Designing a nanobody against glycine cleavage system H protein

The target, glycine cleavage system H protein from Protostomia: MLQFRVLSRLSSFYQTAPFTDISSTPTLLFVDVRYSNRHEWVKVERNICTVGLSEYASKQLGDVVYIELPQIDAKLHKDDEVGVVESVKAATELYSPVGGTVKHINTKVVDKPSLLNKSPQDDGWLFKLELSSPEEVDSLMTASEYKDFLDSDEC

The starting nanobody: QVQLQESGGGLVQAGGSLRLSCAASGTDLRIRQVGWYRQAPGKERELVAGINSDGETLYADSVKSRFTISRDNAKNTVYLQMNSLKPEDTAVYYCAALILSYGYKYYWGQGTQVTVSS

Computed backbone of the complex, before any changes:
């Protein structure tokens, strides 16, 4: 039942594009998420990229008790170590899957790290970047490729 | 450099079928959101069908069950199968792909004319 709501939502969001400039486009109609092989997820809206950890990563970590995020205005490169996520049983480095300048951090997840466990793909986002090289997102896995990756030996 | 080229348009009688093709070079349509749009004379351009990188599809209500969007990854080509065509389907059909390096914008093909006679 819920899987079929996409068509009705998309029909309600449908807009006729104006016939004045072929470079003008309507708003993106699909929800699209990309993943790294370290289980970071990425959502892009214009030149702003939101980064978090996947549900799989959250489950592997267990109860998260401490999160360290990059500084606002820090200039990051793809695969830079930018922070730490610690759980009751493990600590892991936090990396940036793409390069950019940090514009926002999620202070709510720093104040209450369990939000990363409760809502890893939504409210548990970690930081936002202004992308320096948007094409780096194209090198990340699609959701379908990530699902296959989770089923593979390389996970 | 990205190029999208539509083909397969033409004149067809009502009730007939056409298959449109959108071939791409300079980008990989497997990882893109791709849409078919159409514009009839005197009307605004409207979304007809879309497909995303995971193969999820969407359709305008006016074409639901009659049109099918699909992708051939080996040929880097997206298709629009149009069945049970009606005169109101007459339009120029455009293929568009979302390309992030263009600033989160669709890149458009040149269009192909579809004319459905009554």
């Amino acid at each position: 039942m819920l899987q079929f709501r996409v068509l009705s939502r998309l029909s309600s969001f449908y807009q006729t594009a104006p016939f004045t400039d072929i470079s003008s486009t309507p708003t993106l109609l699909f929800v699209d998420v990309r993943y790294s092989n370290r289980h970071e997820w990425v959502k892009v809206e214009r030149n702003i990229c939101t980064v978090g950890l996947s549900e799989y990563a959250s489950k592997q970590l267990g109860d998260v008790v401490y999160i360290e995020l990059p500084q606002i205005d820090a200039k990051l490169h793809k695969d830079d170590e930018v922070g730490v996520v610690e759980s009751v049983k493990a600590a892991t480095e936090l990396y940036s899957p793409v390069g950019g300048t940090v514009k926002h951090i999620n202070t709510k997840v720093v104040d209450k790290p369990s939000l990363l466990n409760k809502s890893p793909q939504d409210d548990g986002w970690l930081f936002k970047l202004e992308l320096s090289s948007p094409e780096e997102v194209d090198s990340l896995m699609t959701a379908s490729e990530y699902k296959d990756f989770l089923d593979s030996d390389e996970c | 450099q990205v190029q999208l080229q539509e083909s397969g348009g033409g004149l067809v009688q009502a009730g007939g079928s056409l298959r449109l093709s959108c071939a791409a070079s300079g980008t990989d349509l497997r990882i893109r959101q791709v849409g078919w749009y159409r514009q009839a004379p005197g009307k605004e351009r409207e979304l007809v069908a879309g497909i995303n990188s995971d193969g999820e599809t969407l359709y305008a209500d006016s074409v639901k069950s009659r049109f099918t969007i699909s992708r051939d990854n080996a040929k880097n080509t997206v298709y629009l199968q149009m069945n049970s065509l009606k005169p109101e389907d007459t339009a120029v059909y455009y293929c568009a792909a979302l390309i992030l390096s263009y600033g989160y914008k669709y890149y458009w093909g040149q269009g192909t004319q579809v004319t459905v006679s009554s």

The site combines a largely hydrophobic target loop, Pro26 to Phe30, with a partly acidic stretch from Val137 to Ser144. The nanobody meets it with all three CDRs and some framework. Numbering is sequential along each chain, not by an antibody scheme. All structures and binding changes here come from computation, not from the lab. Every substitution is in the binder, and each variant is compared with the reference, the best design so far.

Q: Asparagine 52 to aspartate in CDR2: keep or toss?

A: Toss; predicted binding worsens, though the variant cannot be placed reliably. Asn52 rests against target Phe30, and a negative charge may be costly beside that ring.

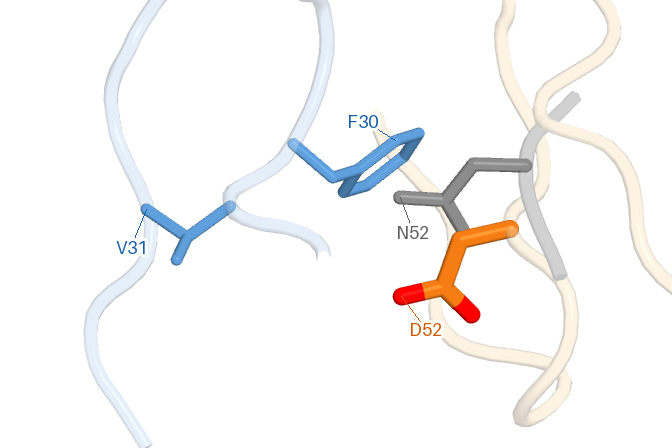
Asparagine 52 to aspartate near target Phe30 and Val31, with the old side chain gray, the new one orange and target residues blue. Here and below, any dashes link polar atoms that lie close in one sampled model; the text follows the consensus of the predictions, so the two can differ.

Q: Should leucine 98 to alanine in CDR3 go into affinity maturation?

A: Yes; predicted binding improves greatly, making this the reference. Leucine packs against target Leu28, which alanine only grazes. But the nanobody resettles: its Leu100 reaches target Val44 and Pro134, and its Arg30 pairs with target Glu145, at the cost of some other packing. Removing bulk seems to allow a better overall fit.

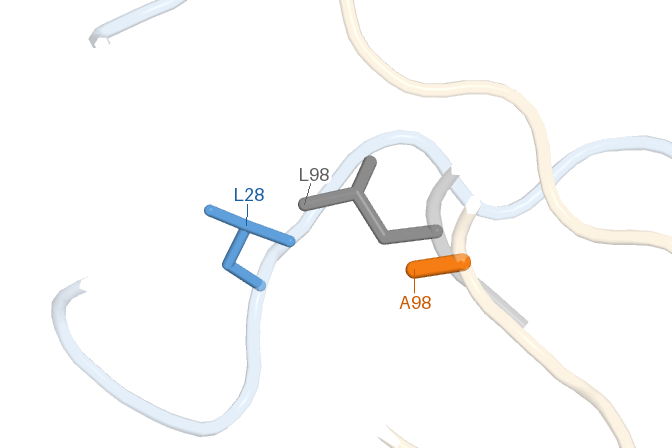
Leucine 98 to alanine beside target Leu28.

Q: Does changing isoleucine 31 to arginine in CDR1 and tyrosine 104 to tryptophan in CDR3 gain or lose affinity?

A: It gains predicted affinity, and both carry forward. Isoleucine leans on target Asp138 and Thr142. Arginine keeps Thr142, hydrogen-bonds to the backbone of Asp138 and Leu140, and takes over the Glu145 salt bridge from binder Arg30, despite lying near the target's positive Arg34. Trp104 still covers target Leu28, trading tyrosine's hydrogen bond with Asp32 for packing there and a bond to the Val44 backbone. Either substitution could be responsible.

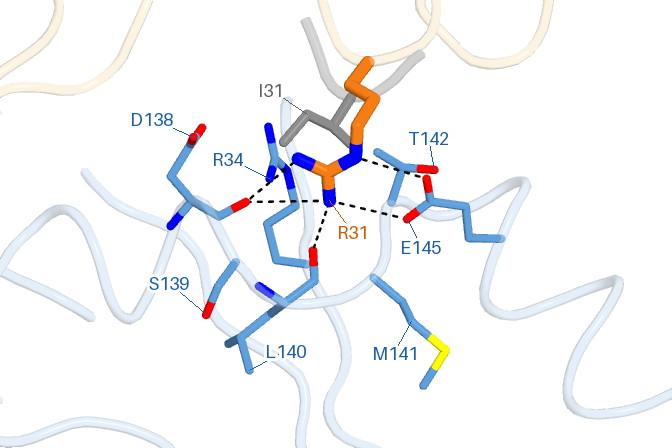
Isoleucine 31 to arginine among target Arg34, Asp138, Leu140, Thr142 and Glu145.

Q: Lysine 105 to isoleucine, tyrosine 106 to tryptophan and tyrosine 107 to arginine, all in CDR3: keep or toss?

A: Keep; modelled binding improves, and this becomes the reference. Tyr106 covers target Pro26, while the larger tryptophan also spans Leu28 and Leu29. Ile105 just brushes Pro26, where lysine has no lasting contact, and position 107 engages nothing steadily either way. The wider hydrophobic cover is a plausible cause, but it is not tested alone.

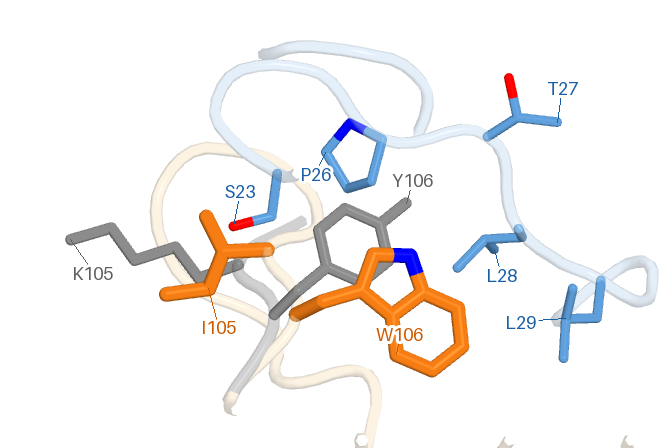
Tyrosine 106 to tryptophan and lysine 105 to isoleucine near target Pro26, Leu28 and Leu29, with the old binder overlaid on the new pose.

Q: Should alanine 98 to leucine and tyrosine 102 to serine in CDR3 go forward?

A: No; predicted binding falls sharply. Leucine regains target Leu28, but serine only skims the surface where tyrosine lies against target Leu131, Ser132 and Pro134. Binder Leu100 also leaves target Val44 and Val137. Restored bulk and the missing ring may both contribute.

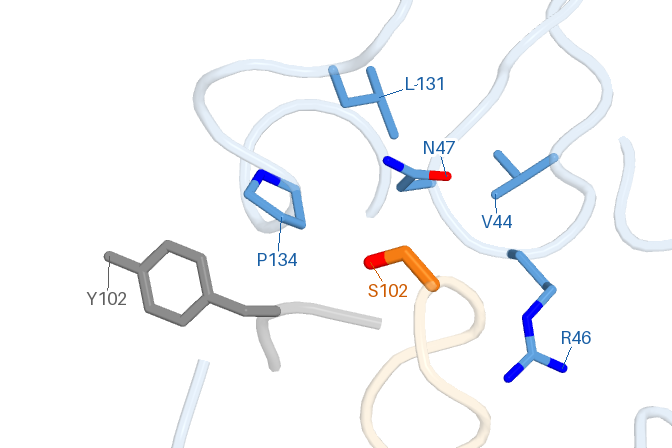
Tyrosine 102 to serine near target Val44, Leu131 and Pro134, with the old binder overlaid on the new pose.

Q: What happens to affinity with glutamine 33 to phenylalanine in CDR1, leucine 58 to tryptophan in CDR2 and tyrosine 102 to phenylalanine?

A: It is predicted to drop steeply, with no trustworthy pose. Gln33 hydrogen-bonds to the backbone of target Leu29 and Phe30, which a phenylalanine side chain cannot do. Tryptophan might crowd those same residues, where Leu58 packs. Position 102 loses only a hydroxyl, but the effects cannot be separated.

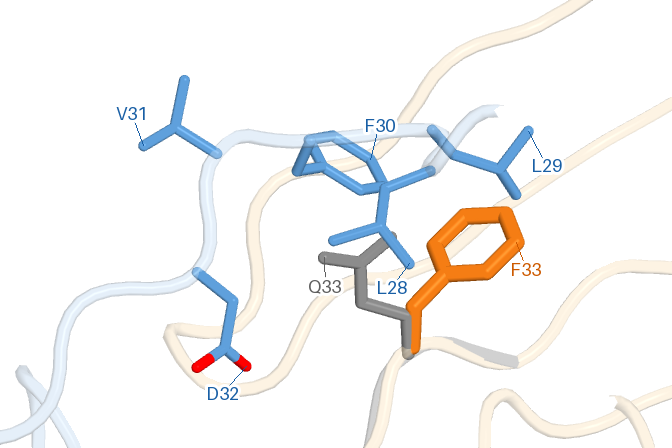
Glutamine 33 to phenylalanine near target Leu28, Leu29 and Phe30, with the variant overlaid on the earlier pose.

Q: Arginine 31 to leucine and arginine 32 to phenylalanine in CDR1, plus glycine 103 to phenylalanine in CDR3: keep or toss?

A: Toss; computed binding is far worse, and the docking is uncertain. Hydrophobic side chains cannot replace the arginines' salt bridges to target Glu145 and Asp138. A ring at 103 might also disturb glycine's backbone hydrogen bond with target Arg46.

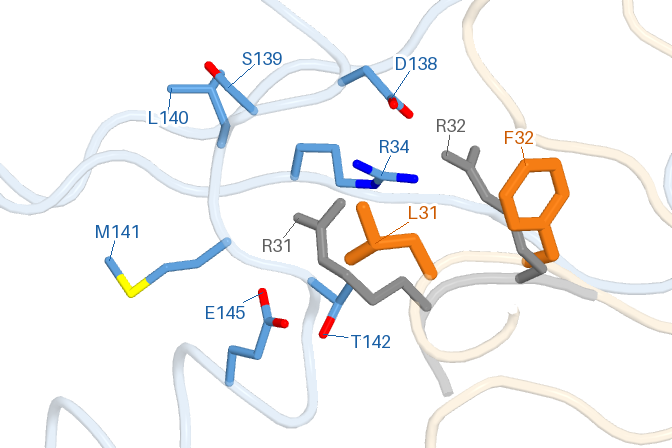
Arginine 31 to leucine and arginine 32 to phenylalanine near target Arg34, Asp138 and Glu145, with the variant overlaid on the earlier pose.

Q: Do glycine 35 to proline in CDR1, tyrosine 102 to glycine and isoleucine 105 to valine belong in the next round?

A: No; they are expected to undermine binding. Proline sits more fully on target Leu29 than glycine does, and valine grazes Pro26 just as isoleucine does. However, Gly102 gives up the ring's packing, and binder Gly103 loses its bond to target Arg46. A looser CDR3 may outweigh the added contact.

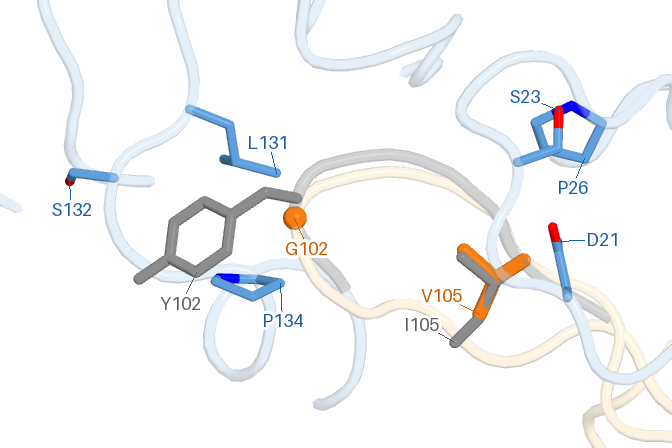
Tyrosine 102 to glycine and isoleucine 105 to valine, with target Pro26, Leu131, Ser132 and Pro134.

Q: Is affinity gained or lost with arginine 32 to serine, glycine 50 to asparagine in CDR2 and isoleucine 105 to valine?

A: Much is lost, by prediction. Serine forfeits the salt bridge to target Asp138. Asn50 presses on target Leu29, which glycine hardly reaches, while binder Trp106 comes off that leucine. Val105 loses even the faint touch on target Pro26. The missing charge is one suspect among several.

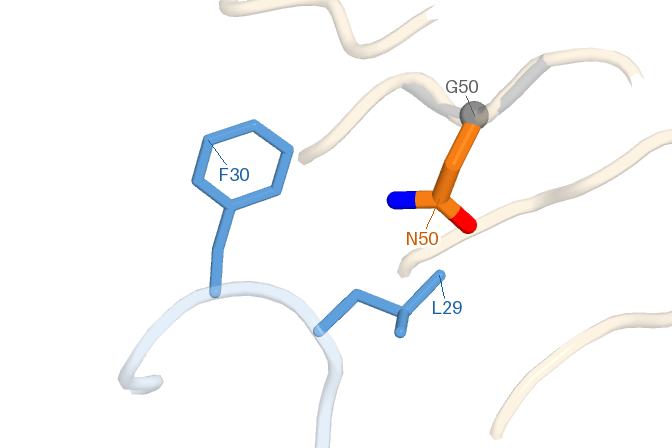
Glycine 50 to asparagine beside target Leu29 and Phe30, with the old binder overlaid on the new pose.

Q: Arginine 32 to methionine alone: keep or toss?

A: Toss; modelled binding worsens greatly. Methionine is long and flexible but neutral, and scarcely meets target Asp138. Binder Trp104 also loses its bond to the target's Val44 backbone. This isolated substitution suggests that the salt bridge is worth more than any repulsion from nearby target Arg34.

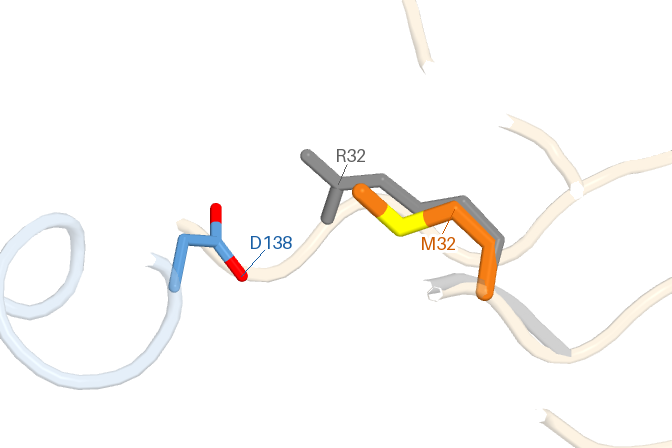
Arginine 32 to methionine beside target Asp138, with the old binder overlaid on the new pose.

Q: Should leucine 100 to aspartate in CDR3 be taken forward?

A: No; predicted binding weakens. Leucine nestles against target Val44, Val137 and Asp138, whereas aspartate makes only glancing contact with Pro134 and Asp138. A negative charge probably suits neither the valines nor the neighbouring acid.

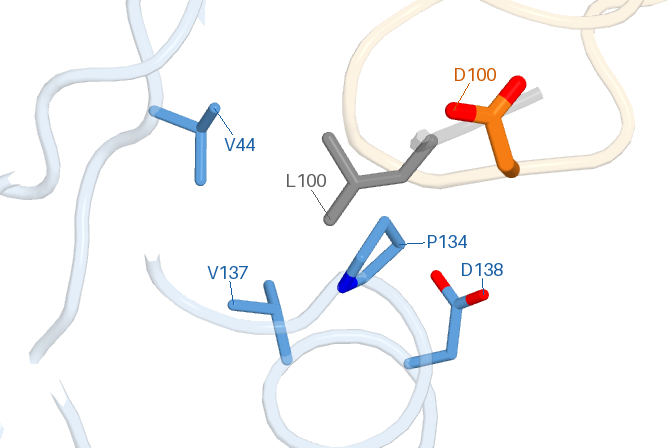
Leucine 100 to aspartate among target Val44, Pro134, Val137 and Asp138.

Q: How does affinity respond to alanine 98 to leucine, tyrosine 102 to serine and tryptophan 106 to tyrosine?

A: Predicted affinity falls a long way. This time Leu98 finds no steady partner, and Ser102 retains only target Pro134. Tyr106 packs against target Thr27 and bonds to its backbone, abandoning tryptophan's three-residue footing. As with the earlier pairing of Leu98 and Ser102, binder Leu100 leaves both target valines, so the new hydrogen bond apparently offers no rescue.

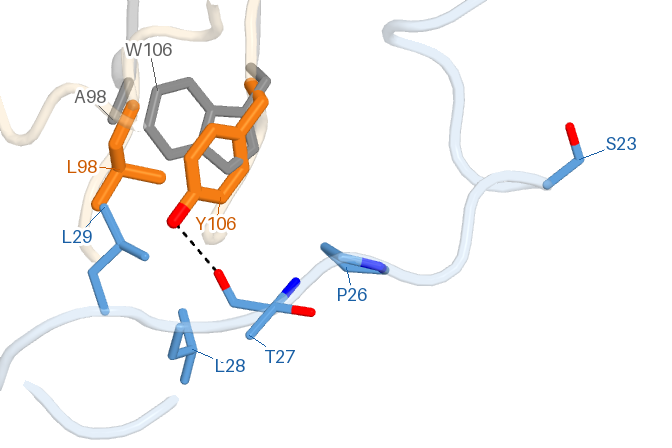
Tryptophan 106 to tyrosine and alanine 98 to leucine beside target Pro26 to Leu29.

Q: Glycine 35 to arginine and glutamate 56 to arginine in CDR2: keep or toss?

A: Toss; computed binding is much poorer, and no dependable pose emerges. Gly35 lies just within reach of target Leu29, and Glu56 rests on Phe30. Two long, positive side chains may be hard to fit against this hydrophobic loop.

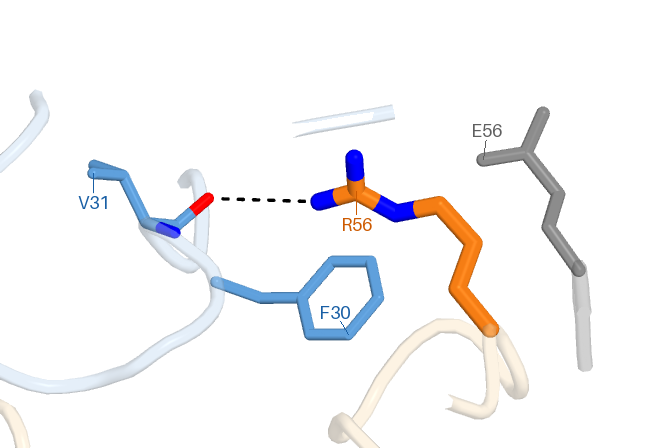
Glutamate 56 to arginine near target Phe30 and Val31.

Q: Should threonine 57 to valine in CDR2 and leucine 100 to phenylalanine join the design?

A: No; expected binding declines. Position 57 skims target Phe30 either way. Phe100 keeps both target valines and trades Asp138 for Leu131 and Pro134, but binder Tyr102 leaves target Ser132 and binder Trp104 loses its bond to Val44. The larger ring may displace its neighbours.

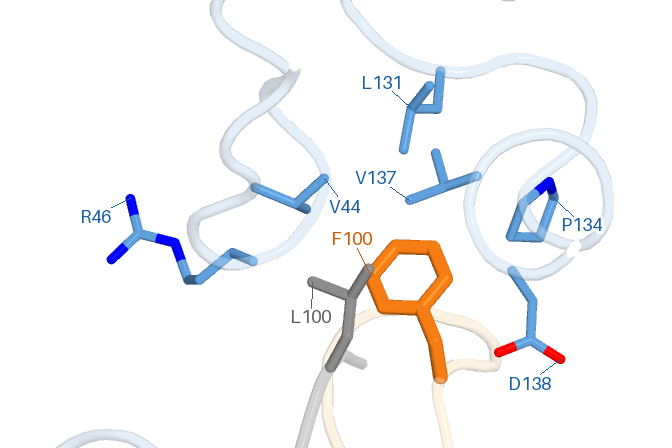
Leucine 100 to phenylalanine among target Val44, Leu131, Pro134 and Val137.

Q: Does affinity rise or fall with arginine 32 to tyrosine, isoleucine 51 to leucine in CDR2 and glycine 103 to aspartate?

A: It falls heavily in the prediction. Tyr32 hydrogen-bonds to target Asp138 but cannot form a salt bridge. Asp103 loses glycine's backbone bond to target Arg46, and binder Leu100 slips off the valines. Position 51 still just grazes target Phe30. The lost charge and a disturbed CDR3 could both matter.

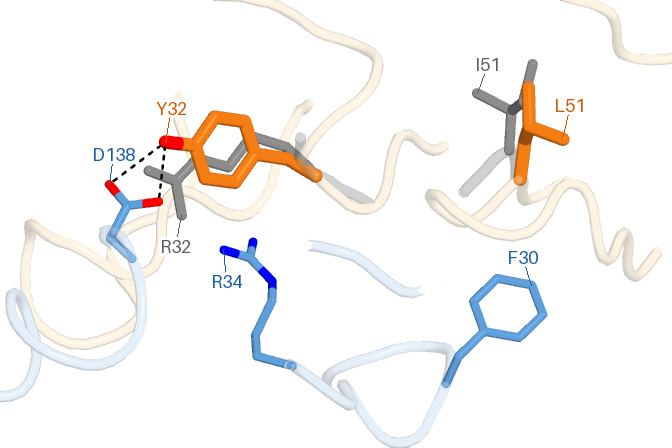
Arginine 32 to tyrosine and isoleucine 51 to leucine, with target Phe30, Arg34 and Asp138.

Q: Glutamine 33 to arginine, tyrosine 102 to arginine and tryptophan 106 to aspartate: keep or toss?

A: Toss; predicted binding is far weaker, with the pose left in doubt. All three put charges where neutral side chains pack: Gln33 on target Leu28 and Phe30, Tyr102 around Pro134, and Trp106 along Pro26, Leu28 and Leu29. These largely nonpolar surfaces probably offer a charge little compensation.

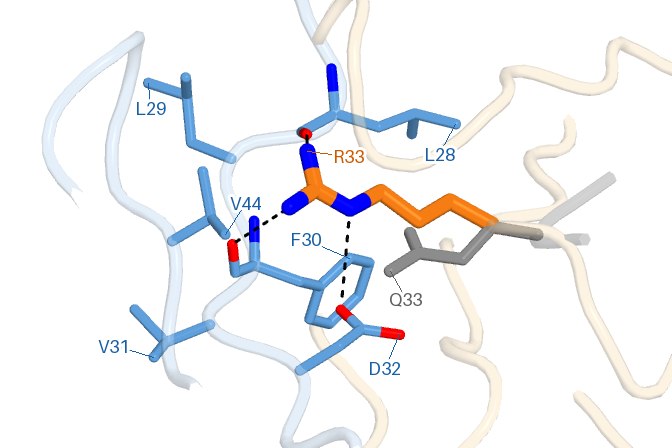
Glutamine 33 to arginine near target Leu28, Leu29 and Phe30, with the variant's side chain shown.

The best design overall carries Arg31, Ala98, Trp104, Ile105, Trp106 and Arg107. It has a confidently modelled interface and is predicted to bind far better than the start.

Its sequence: QVQLQESGGGLVQAGGSLRLSCAASGTDLRRRQVGWYRQAPGKERELVAGINSDGETLYADSVKSRFTISRDNAKNTVYLQMNSLKPEDTAVYYCAAAILSYGWIWRWGQGTQVTVSS

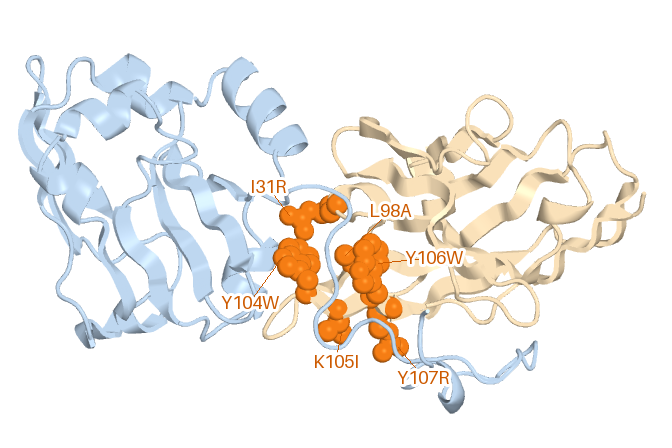
The final complex, with the target pale blue, the binder pale orange and side chains that differ from the start as orange spheres.

For this target, the predictions favor positive charge in CDR1 and well-fitted hydrophobic packing in CDR3. Single substitutions give the firmest guidance: arginine at binder position 32 for target Asp138, a small residue at 98, leucine rather than an acid at 100 for target Val44 and Val137, and neutral asparagine rather than aspartate at 52 beside target Phe30.

Grouped substitutions suggest, less firmly, arginine at binder position 31 for target Glu145, glutamine at 33 for the target loop's backbone, tyrosine at 102 near target Pro134, glycine at 103 beside target Arg46, and tryptophans at 104 and 106 around target Leu28. The predictions argue against neutralizing the binder's Arg32, placing new charges on the hydrophobic patches, or adding bulk at binder positions 35, 50, 98 and 100, even when it brings extra contact.